Designing a nanobody against a bacterial transcriptional regulator

The target is a bacterial transcriptional regulator with C-terminal CBS domains.

Target sequence, possibly a single domain of the protein: MKITLPALKIALSTNIKRLRKEQGISQEKLALKADIDRSYMSEVERCLANPSIEALLKIGNALEVTPCELLQLGKKRS

Starting nanobody, numbered sequentially along the chain: EVQLVESGGGLVRAGGSLRLSCAASLRIFPGDYYTMGWFRQDPGKEREFVAAIDMDDGTASYPDSVKGRFTISKDNARNAVYLQMNNLKPEDTAVYYCAVFLWLPRSRILYIYWGQGTQVTVSS

Backbone model:
């Protein structure tokens, strides 16, 4: 089974939310730190946006992870 | 191993309602984090996102195509989610799949588990 864009968006949202919660920072503080519009960060976390590679880089730098880690998925299946 | 059991699909007239259920057989340990959701797929098309809910903070997400008509809810004790589908339209006809996005803090790896799907058919 190949991964779909909507599934990847949920994976991205899940990784971002967990990483920022581990660091104790809010969605608003993450947006500020990453230099990303607050409403756009909300859209990313709500799986409504299709962020660019540049946006992934900004978010990753703010969270101190690579864009690869933001999109990382294991090989497990149902 | 995570297994998903879906139920609640069927045939319904346009304007009607259905409630889908999905229970995940998973063991939650401290630090585990997961999102559950629903996707749907027409034959020959890509899977479409329908709804997701963060099983920790309860935040729900929906695309515009179902906003105001579908509601996702959770039951953490059963590791389950429910999709209440109201005002159903023929274009909502699809196979609906439950999914679990499980985040493991030690490895920092996200795993996706899919259900087998349940058919929803909306007749005019």
């Amino acid at each position: 089974m190949k991964i779909t864009l909507p599934a990847l968006k949920i994976a991205l949202s899940t990784n971002i939310k967990r990483l920022r919660k581990e660091q104790g920072i809010s969605q608003e503080k993450l947006a500020l730190k990453a230099d990303i519009d607050r409403s756009y960060m909300s859209e990313v976390e709500r799986c409504l946006a299709n962020p660019s590679i540049e946006a992934l880089l900004k978010i990753g730098n703010a969270l101190e992870v690579t864009p690869c880690e933001l999109l990382q998925l294991g090989k497990k299946r149902s | 191993e995570v297994q998903l059991v879906e139920s609640g699909g069927g045939l319904v007239r346009a304007g009607g309602s259905l409630r889908l259920s999905c229970a995940a057989s998973l063991r939650i340990f401290p630090g585990d984090y997961y999102t559950m959701g629903w996707f749907r797929q027409d034959p020959g098309k890509e899977r479409e996102f329908v709804a997701a809910i963060d099983m920790d903070d309860g935040t729900a997400s929906y695309p515009d195509s179902v906003k105001g008509r579908f509601t996702i809810s959770k039951d953490n004790a059963r590791n389950a989610v429910y999709l209440q589908m109201n005002n159903l339209k023929p274009e909502d006809t699809a196979v609906y799949y439950c999914a679990v996005f499980l985040w493991l803090p030690r490895s920092r790896i996200l795993y996706i588990y899919w259900g087998q799907g349940t058919q929803v058919t909306v007749s005019s």

All structures and outcomes here are computed predictions, not measurements of binding.

Round 1 tries L110R in the binder's CDR3. Leu110 rests against the target's Ala11, Thr14 and Leu73 and shares a backbone hydrogen bond with its Gly74. The variant underperforms the starting design in silico and is dropped. No reliable binding pose emerges, but a charged arginine probably suits this largely nonpolar patch poorly.

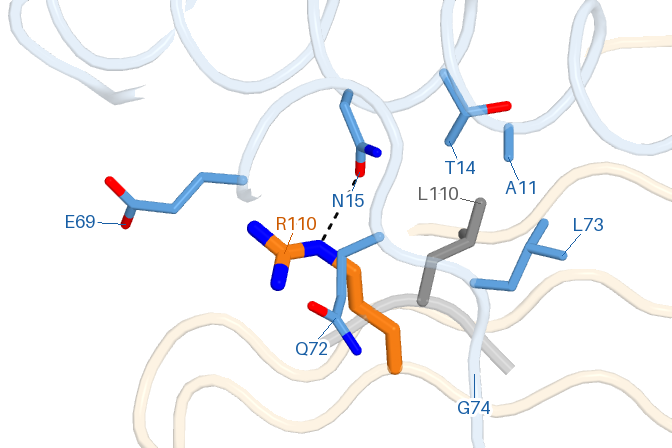
L110R, with the old side chain gray, the new one orange, and target residues including Ala11, Thr14 and Leu73 blue. The close-ups each come from a single predicted structure, whose polar contacts are dashed; the discussion ignores those that don't recur across predictions.

Round 2 pairs W103D with R108L in CDR3. Trp103 hydrogen-bonds to target Asn15 and lies against target Arg18, while Arg108 grazes the target's Leu19, Val65 and Gln72. In silico the pair performs about level with the starting design, which stays. Asp103 forms a salt bridge with target Arg18, perhaps offsetting the lost ring, and Leu108 remains peripheral.

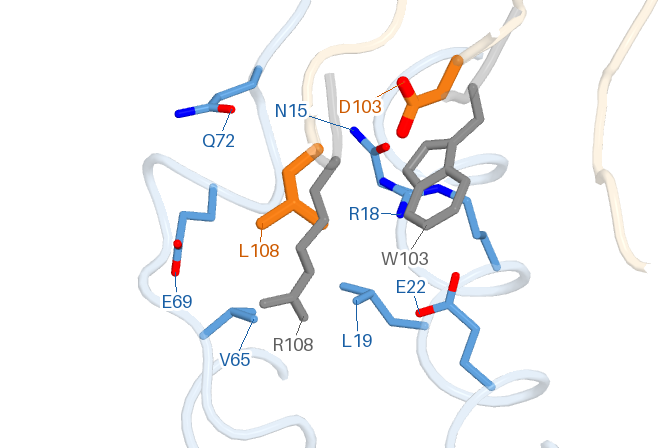
W103D and R108L with target Asn15, Arg18, Leu19 and Gln72.

Round 3 combines D57V in CDR2 with I112V in CDR3. Asp57 makes salt bridges to target Lys17 and Lys21, and Ile112 touches target Leu73. This design underperforms in silico and cannot be placed confidently on the target. Lost charge pairing or reduced nonpolar contact could each be responsible.

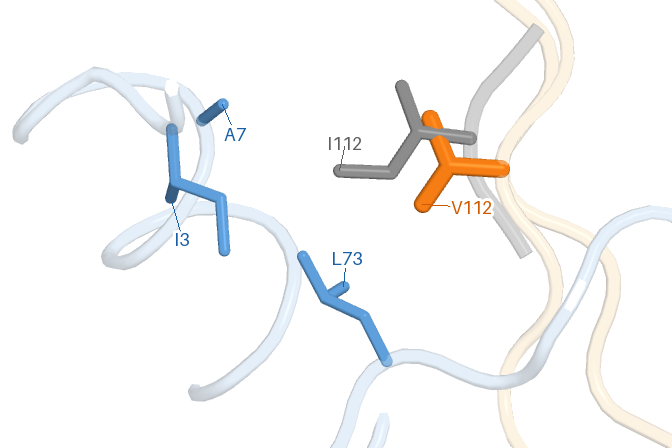
I112V with target Ile3, Ala7 and Leu73.

Round 4 makes Y33F in CDR1 and W103F in CDR3. Tyr33 sits against target Thr14 and Arg18, and Trp103 engages target Asn15 and Arg18. The variant outperforms the starting design in silico by a wide margin and becomes the running best. Phe33 keeps the old contacts and adds target Lys17 and Lys21, while Phe103 retains only Arg18. Elsewhere, binder Phe101 reaches target Leu73 and binder Leu110 reaches target Asn15. A ring without a hydroxyl may settle better along the hydrocarbon stems of lysine and arginine, though neither swap can be credited alone.

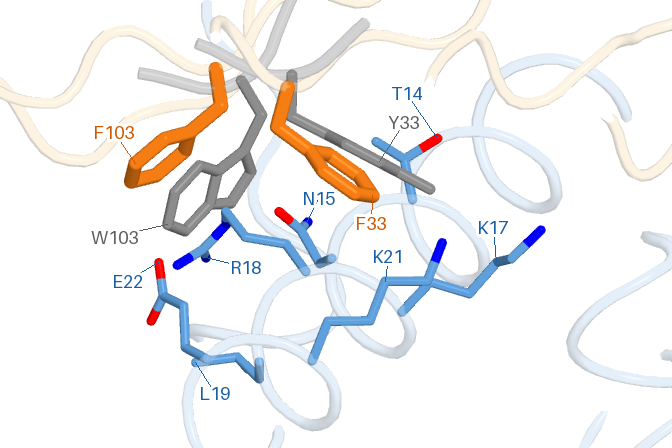
Y33F and W103F with target Thr14, Asn15, Lys17, Arg18 and Lys21.

Round 5 tests F101Y and F103N in CDR3. Phe101 covers the target's Ala7, Ile10, Ala11 and Leu73, and Phe103 leans on its Arg18. Together the swaps underperform the running best in silico. Tyr101 hydrogen-bonds to the backbone of target Ala7, and Asn103 to target Arg18, while contacts elsewhere with target Pro6 and Asn15 lapse. The new bonds may not repay the cost of pulling polar groups out of water.

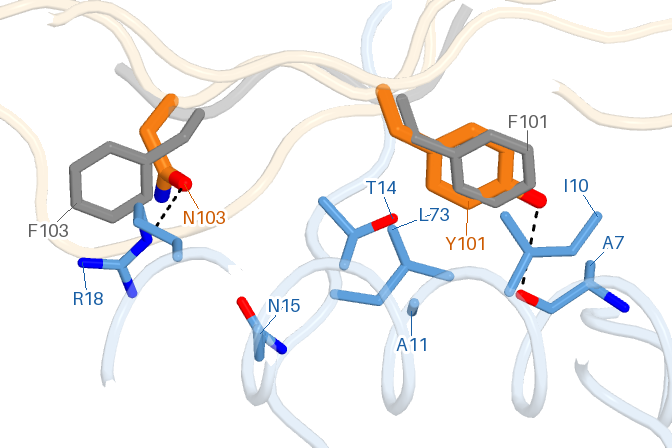
F101Y and F103N with target Ala7, Ile10, Arg18 and Leu73.

Round 6 brings T35S in CDR1 and I109L in CDR3. Thr35 touches target Ile10 and hydrogen-bonds to target Thr14, whereas Ile109 only brushes target Gln72 and Gly74. In silico, the variant underperforms. Leu109 fits more closely against both neighbors, and Ser35 keeps the hydrogen bond but loses Ile10, which binder Ala52 now touches. Binder Phe101 also leaves target Leu73. Threonine's methyl group may matter, although the paired swap leaves that uncertain.

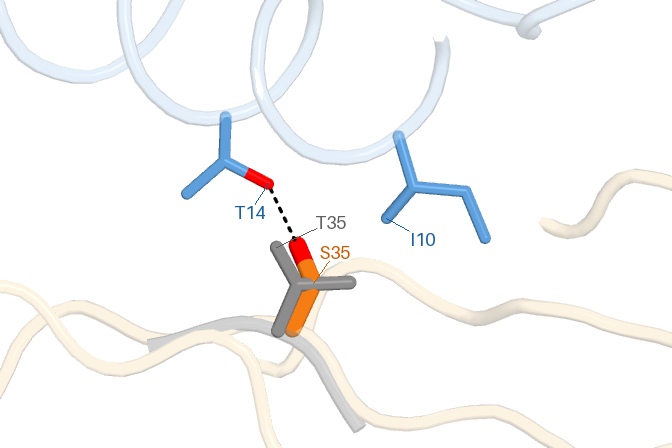
T35S with target Ile10 and Thr14.

Round 7 joins A52V in CDR2 to Y113G in CDR3. Ala52 scarcely reaches target Ile10, and Tyr113 lies against target Lys76. The result roughly matches the running best in silico and is not kept. Val52 now presses on Ile10, but binder Thr35 loses that contact, Gly113 holds nothing steadily, and contacts with target Pro6 and Asn15 drop away. Gains and losses plausibly cancel.

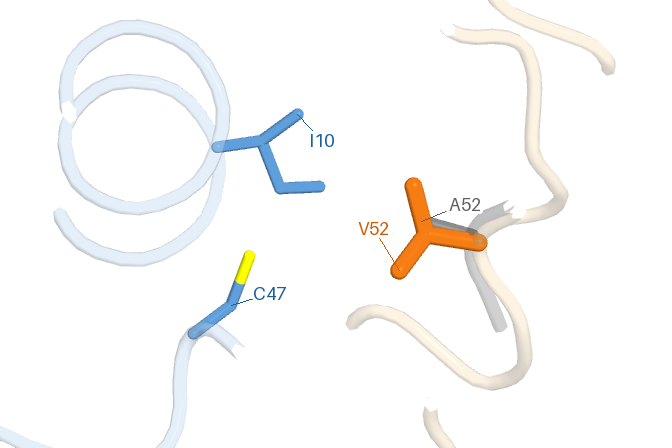
A52V with target Ile10 and Cys47.

Round 8 makes the single CDR3 swap Y111S. Tyr111 lies along the target's Gly74, Lys75 and Lys76. The serine variant outperforms the running best in silico and replaces it. Ser111 only skims target Leu73 and Gly74, and binder Phe101 loses target Ala11, so the contacts do not explain the gain. The large ring appears to be dispensable.

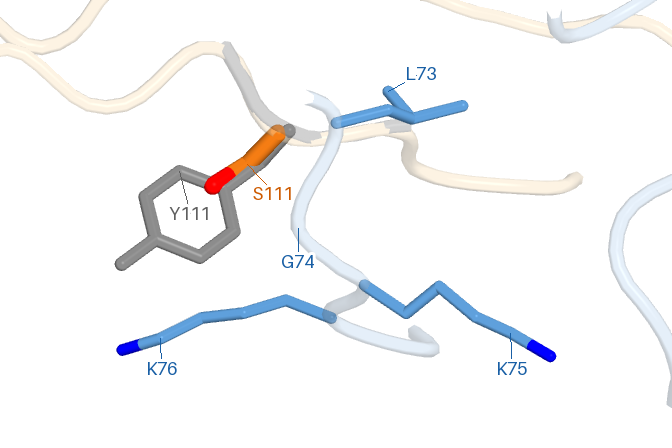
Y111S with target Leu73, Gly74, Lys75 and Lys76.

Round 9 introduces F33L in CDR1 and T59S in CDR2. Phe33 spans target Thr14, Lys17, Arg18 and Lys21, while Thr59 makes faint contact with that lysine at position 17. The design underperforms heavily in silico. Ser59 gains a hydrogen bond to target Lys17, but Leu33 holds only Arg18 and Lys21, and binder Ser61 no longer rests on target Arg46. Leucine probably covers this helix less well than a flat ring, though its effect is not isolated.

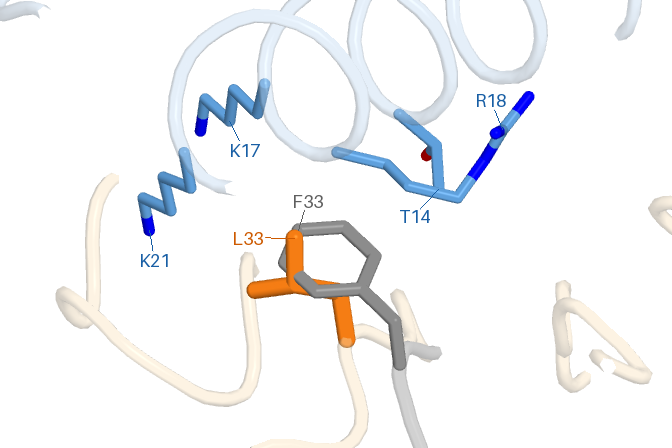
F33L with target Thr14, Lys17, Arg18 and Lys21.

Round 10 tries R108L with L110F in CDR3. Arg108 sits near the similarly charged target Arg18. Leu110 contacts target Ala11, Thr14 and Leu73, with backbone hydrogen bonds to target Gln72 and Gly74. In silico the pair underperforms by a large margin, and no dependable pose is found. Since R108L was tolerated alongside W103D, crowding by Phe110 is the likelier cause.

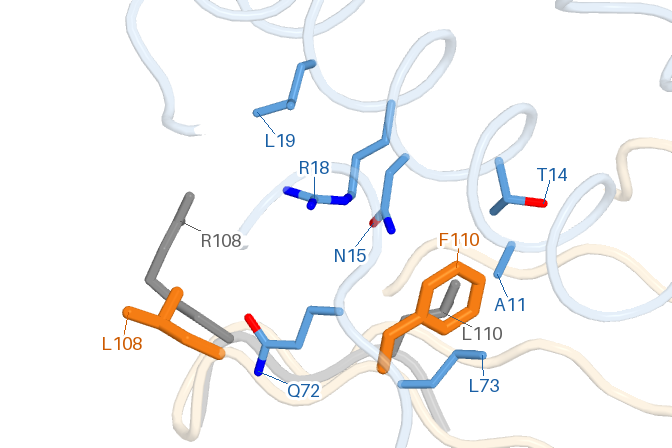
L110F and R108L with target Ala11, Thr14, Arg18 and Leu73.

Round 11 combines F103Y and I109T in CDR3, where Phe103 touches target Arg18 and Ile109 touches target Gln72. Performance in silico is essentially unchanged, and the running best stands. Both contacts persist, Tyr103 adds a hydrogen bond to Arg18, and binder Arg108 is no longer close to that target charge. Both positions seem able to accept a hydroxyl.

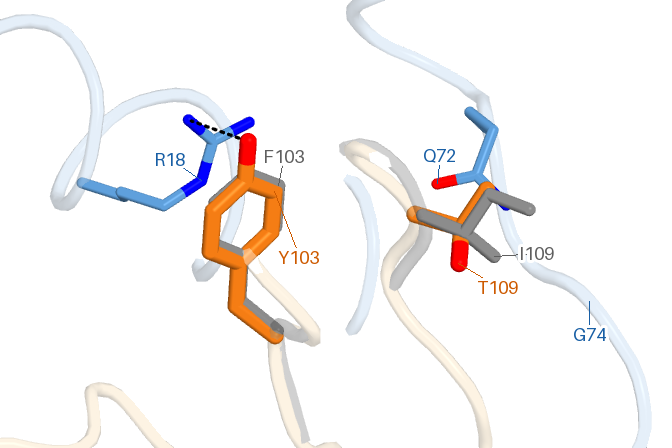
F103Y and I109T with target Arg18, Gln72 and Gly74.

Round 12 tests F33W alone, changing the CDR1 ring that lies across target Thr14, Lys17, Arg18 and Lys21. The swap underperforms sharply in silico. Trp33 loses Thr14 and Lys17, just as leucine did. Binder Asp54 also loses its salt bridge to target Lys21, and binder Tyr113 leaves target Lys76. The site seems to select for shape, since smaller and larger side chains both cover less of it.

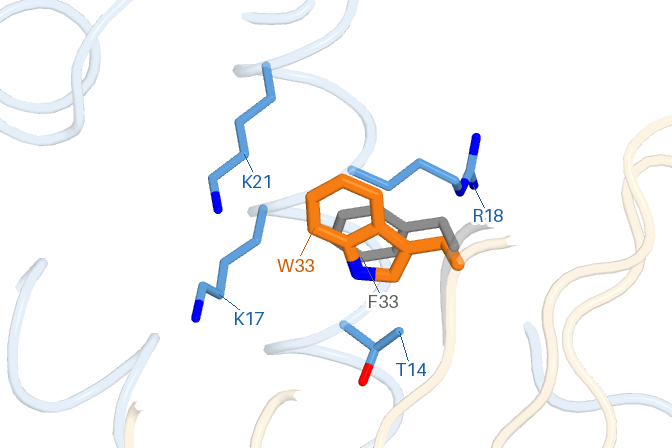
F33W with target Thr14, Lys17, Arg18 and Lys21.

Round 13 makes F101K and Y113L in CDR3. Phe101 nestles among target Ala7, Ile10 and Leu73, and Tyr113 meets target Lys76. The variant greatly underperforms in silico. Its pose is too uncertain to read, but placing lysine's charge in a hydrophobic patch is a plausible cause, and Y113L may contribute.

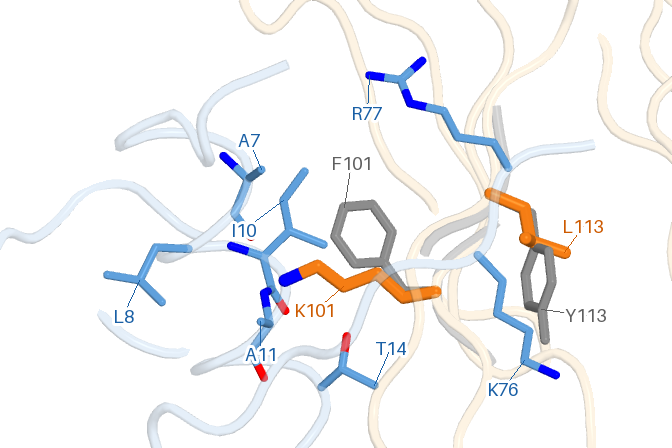
F101K and Y113L laid onto the earlier design's pose, with target Ala7, Ile10 and Lys76.

Round 14 pairs L110V with I112L in CDR3. Both old residues touch target Leu73, and Leu110 also engages target Ala11, Thr14, Gln72 and Gly74. In silico this design underperforms severely. Val110 keeps only Thr14 and the backbone bond to Gly74, and Leu112 trades Leu73 for its own backbone bond to Gly74. Binder Ile109 picks up target Leu73, apparently without compensating. Side-chain length and branching seem to matter here even when hydrophobicity is preserved.

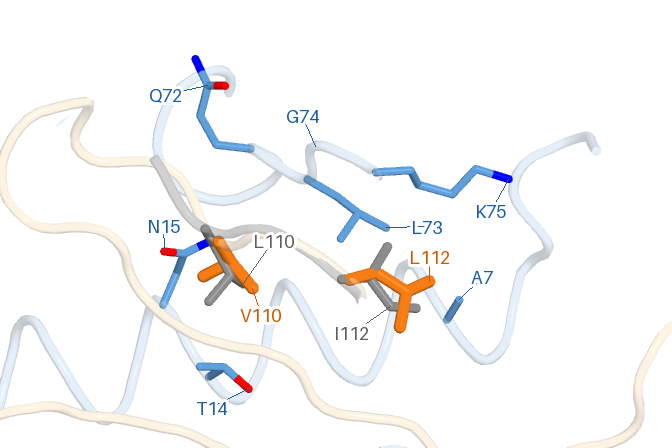
L110V and I112L with target Thr14, Gln72, Leu73 and Gly74.

Round 15 introduces P105R and I109T in CDR3. Pro105 has no lasting contact with the target, and Ile109 rests on target Gln72. The pair outperforms the running best in silico and is carried forward. Arg105 also finds no steady partner, and Thr109 merely grazes Gln72. Binder Phe101 regains target Ala11, binder Tyr113 adds target Ser78, and binder Arg108 no longer sits near target Arg18. Since I109T brought no gain alongside F103Y, replacing the proline may help by letting the loop resettle, but P105R is not tested alone.

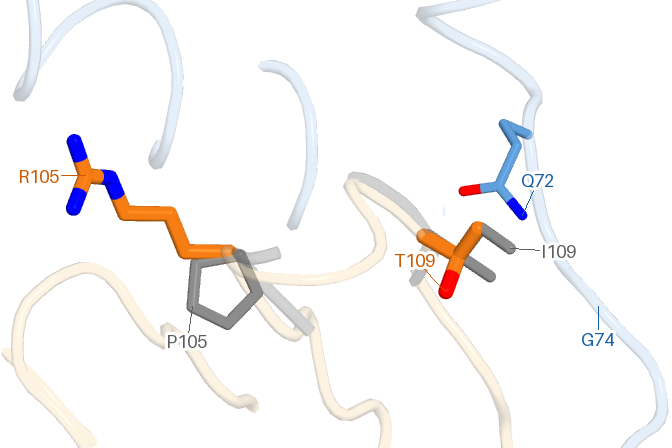
I109T and P105R with target Gln72 and Gly74.

Round 16 tries T35F in CDR1, where Thr35 touches target Ile10 and hydrogen-bonds to target Thr14. It underperforms by a wide margin in silico. Phe35 contacts target Ile10, Thr14 and Lys17 but cannot make the hydrogen bond. Binder Asp57 gains a salt bridge to target Lys17, yet binder Phe101 and Trp114 lose target Leu73 and Met1 respectively, and binder Arg108 again approaches target Arg18. The bulky ring probably shifts the surrounding interface.

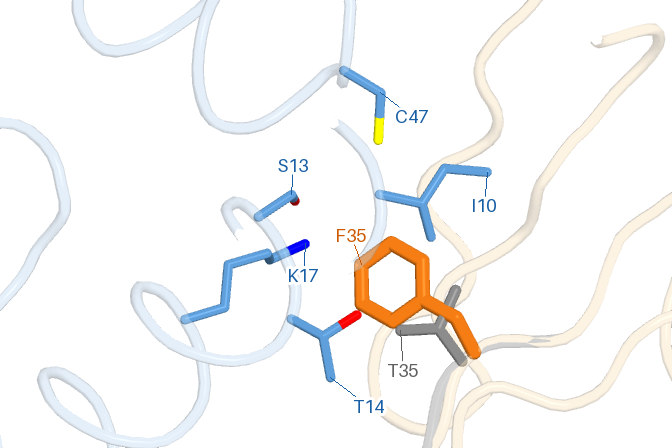
T35F with target Ile10, Thr14 and Lys17.

The overall best design comes from round 15. It carries Y33F, W103F, P105R, I109T and Y111S, and it far outperforms the starting nanobody in silico, with a confidently predicted interface.

Final sequence: EVQLVESGGGLVRAGGSLRLSCAASLRIFPGDFYTMGWFRQDPGKEREFVAAIDMDDGTASYPDSVKGRFTISKDNARNAVYLQMNNLKPEDTAVYYCAVFLFLRRSRTLSIYWGQGTQVTVSS

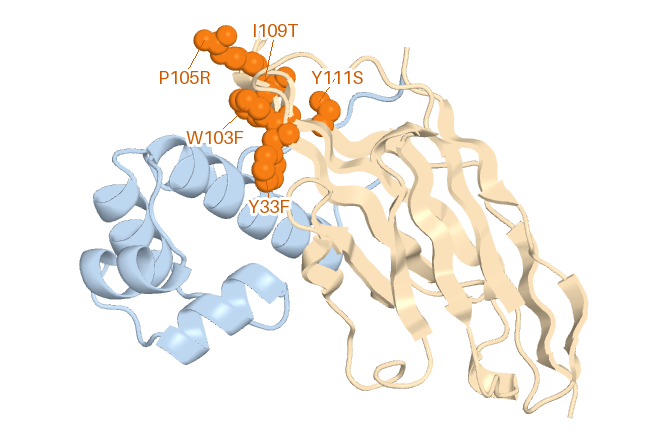
The whole final complex, with the target pale blue, the binder pale orange, and side chains that differ from the start as orange spheres.

The predictions favor a binder that covers the target's Ala7, Ile10, Ala11, Thr14 and Leu73 with closely fitted nonpolar side chains: phenylalanine at 101, leucine at 110 and isoleucine at 112. The backbone of binder Leu110 also bonds to target Gln72 and Gly74, and the framework's Phe39 and Phe49, never varied, add contact with target Ile10. At binder position 35, threonine offers both a methyl for target Ile10 and a hydroxyl for target Thr14.

Against the target's basic Lys17, Arg18 and Lys21, the predictions favor phenylalanine at binder position 33, with the binder's Asp54, Asp56 and Asp57 supplying salt bridges. Binder positions 103 and 109 look more forgiving, serine is preferred to tyrosine at 111, and arginine at 105 is favored together with threonine at 109. The changes to avoid, several inferred only from paired swaps, are polar or charged groups at 101, charge or a different size at 110, and smaller or larger side chains at 33 and 35. An added hydrogen bond is no assurance of better predicted binding, especially when it comes at the expense of this nonpolar fit.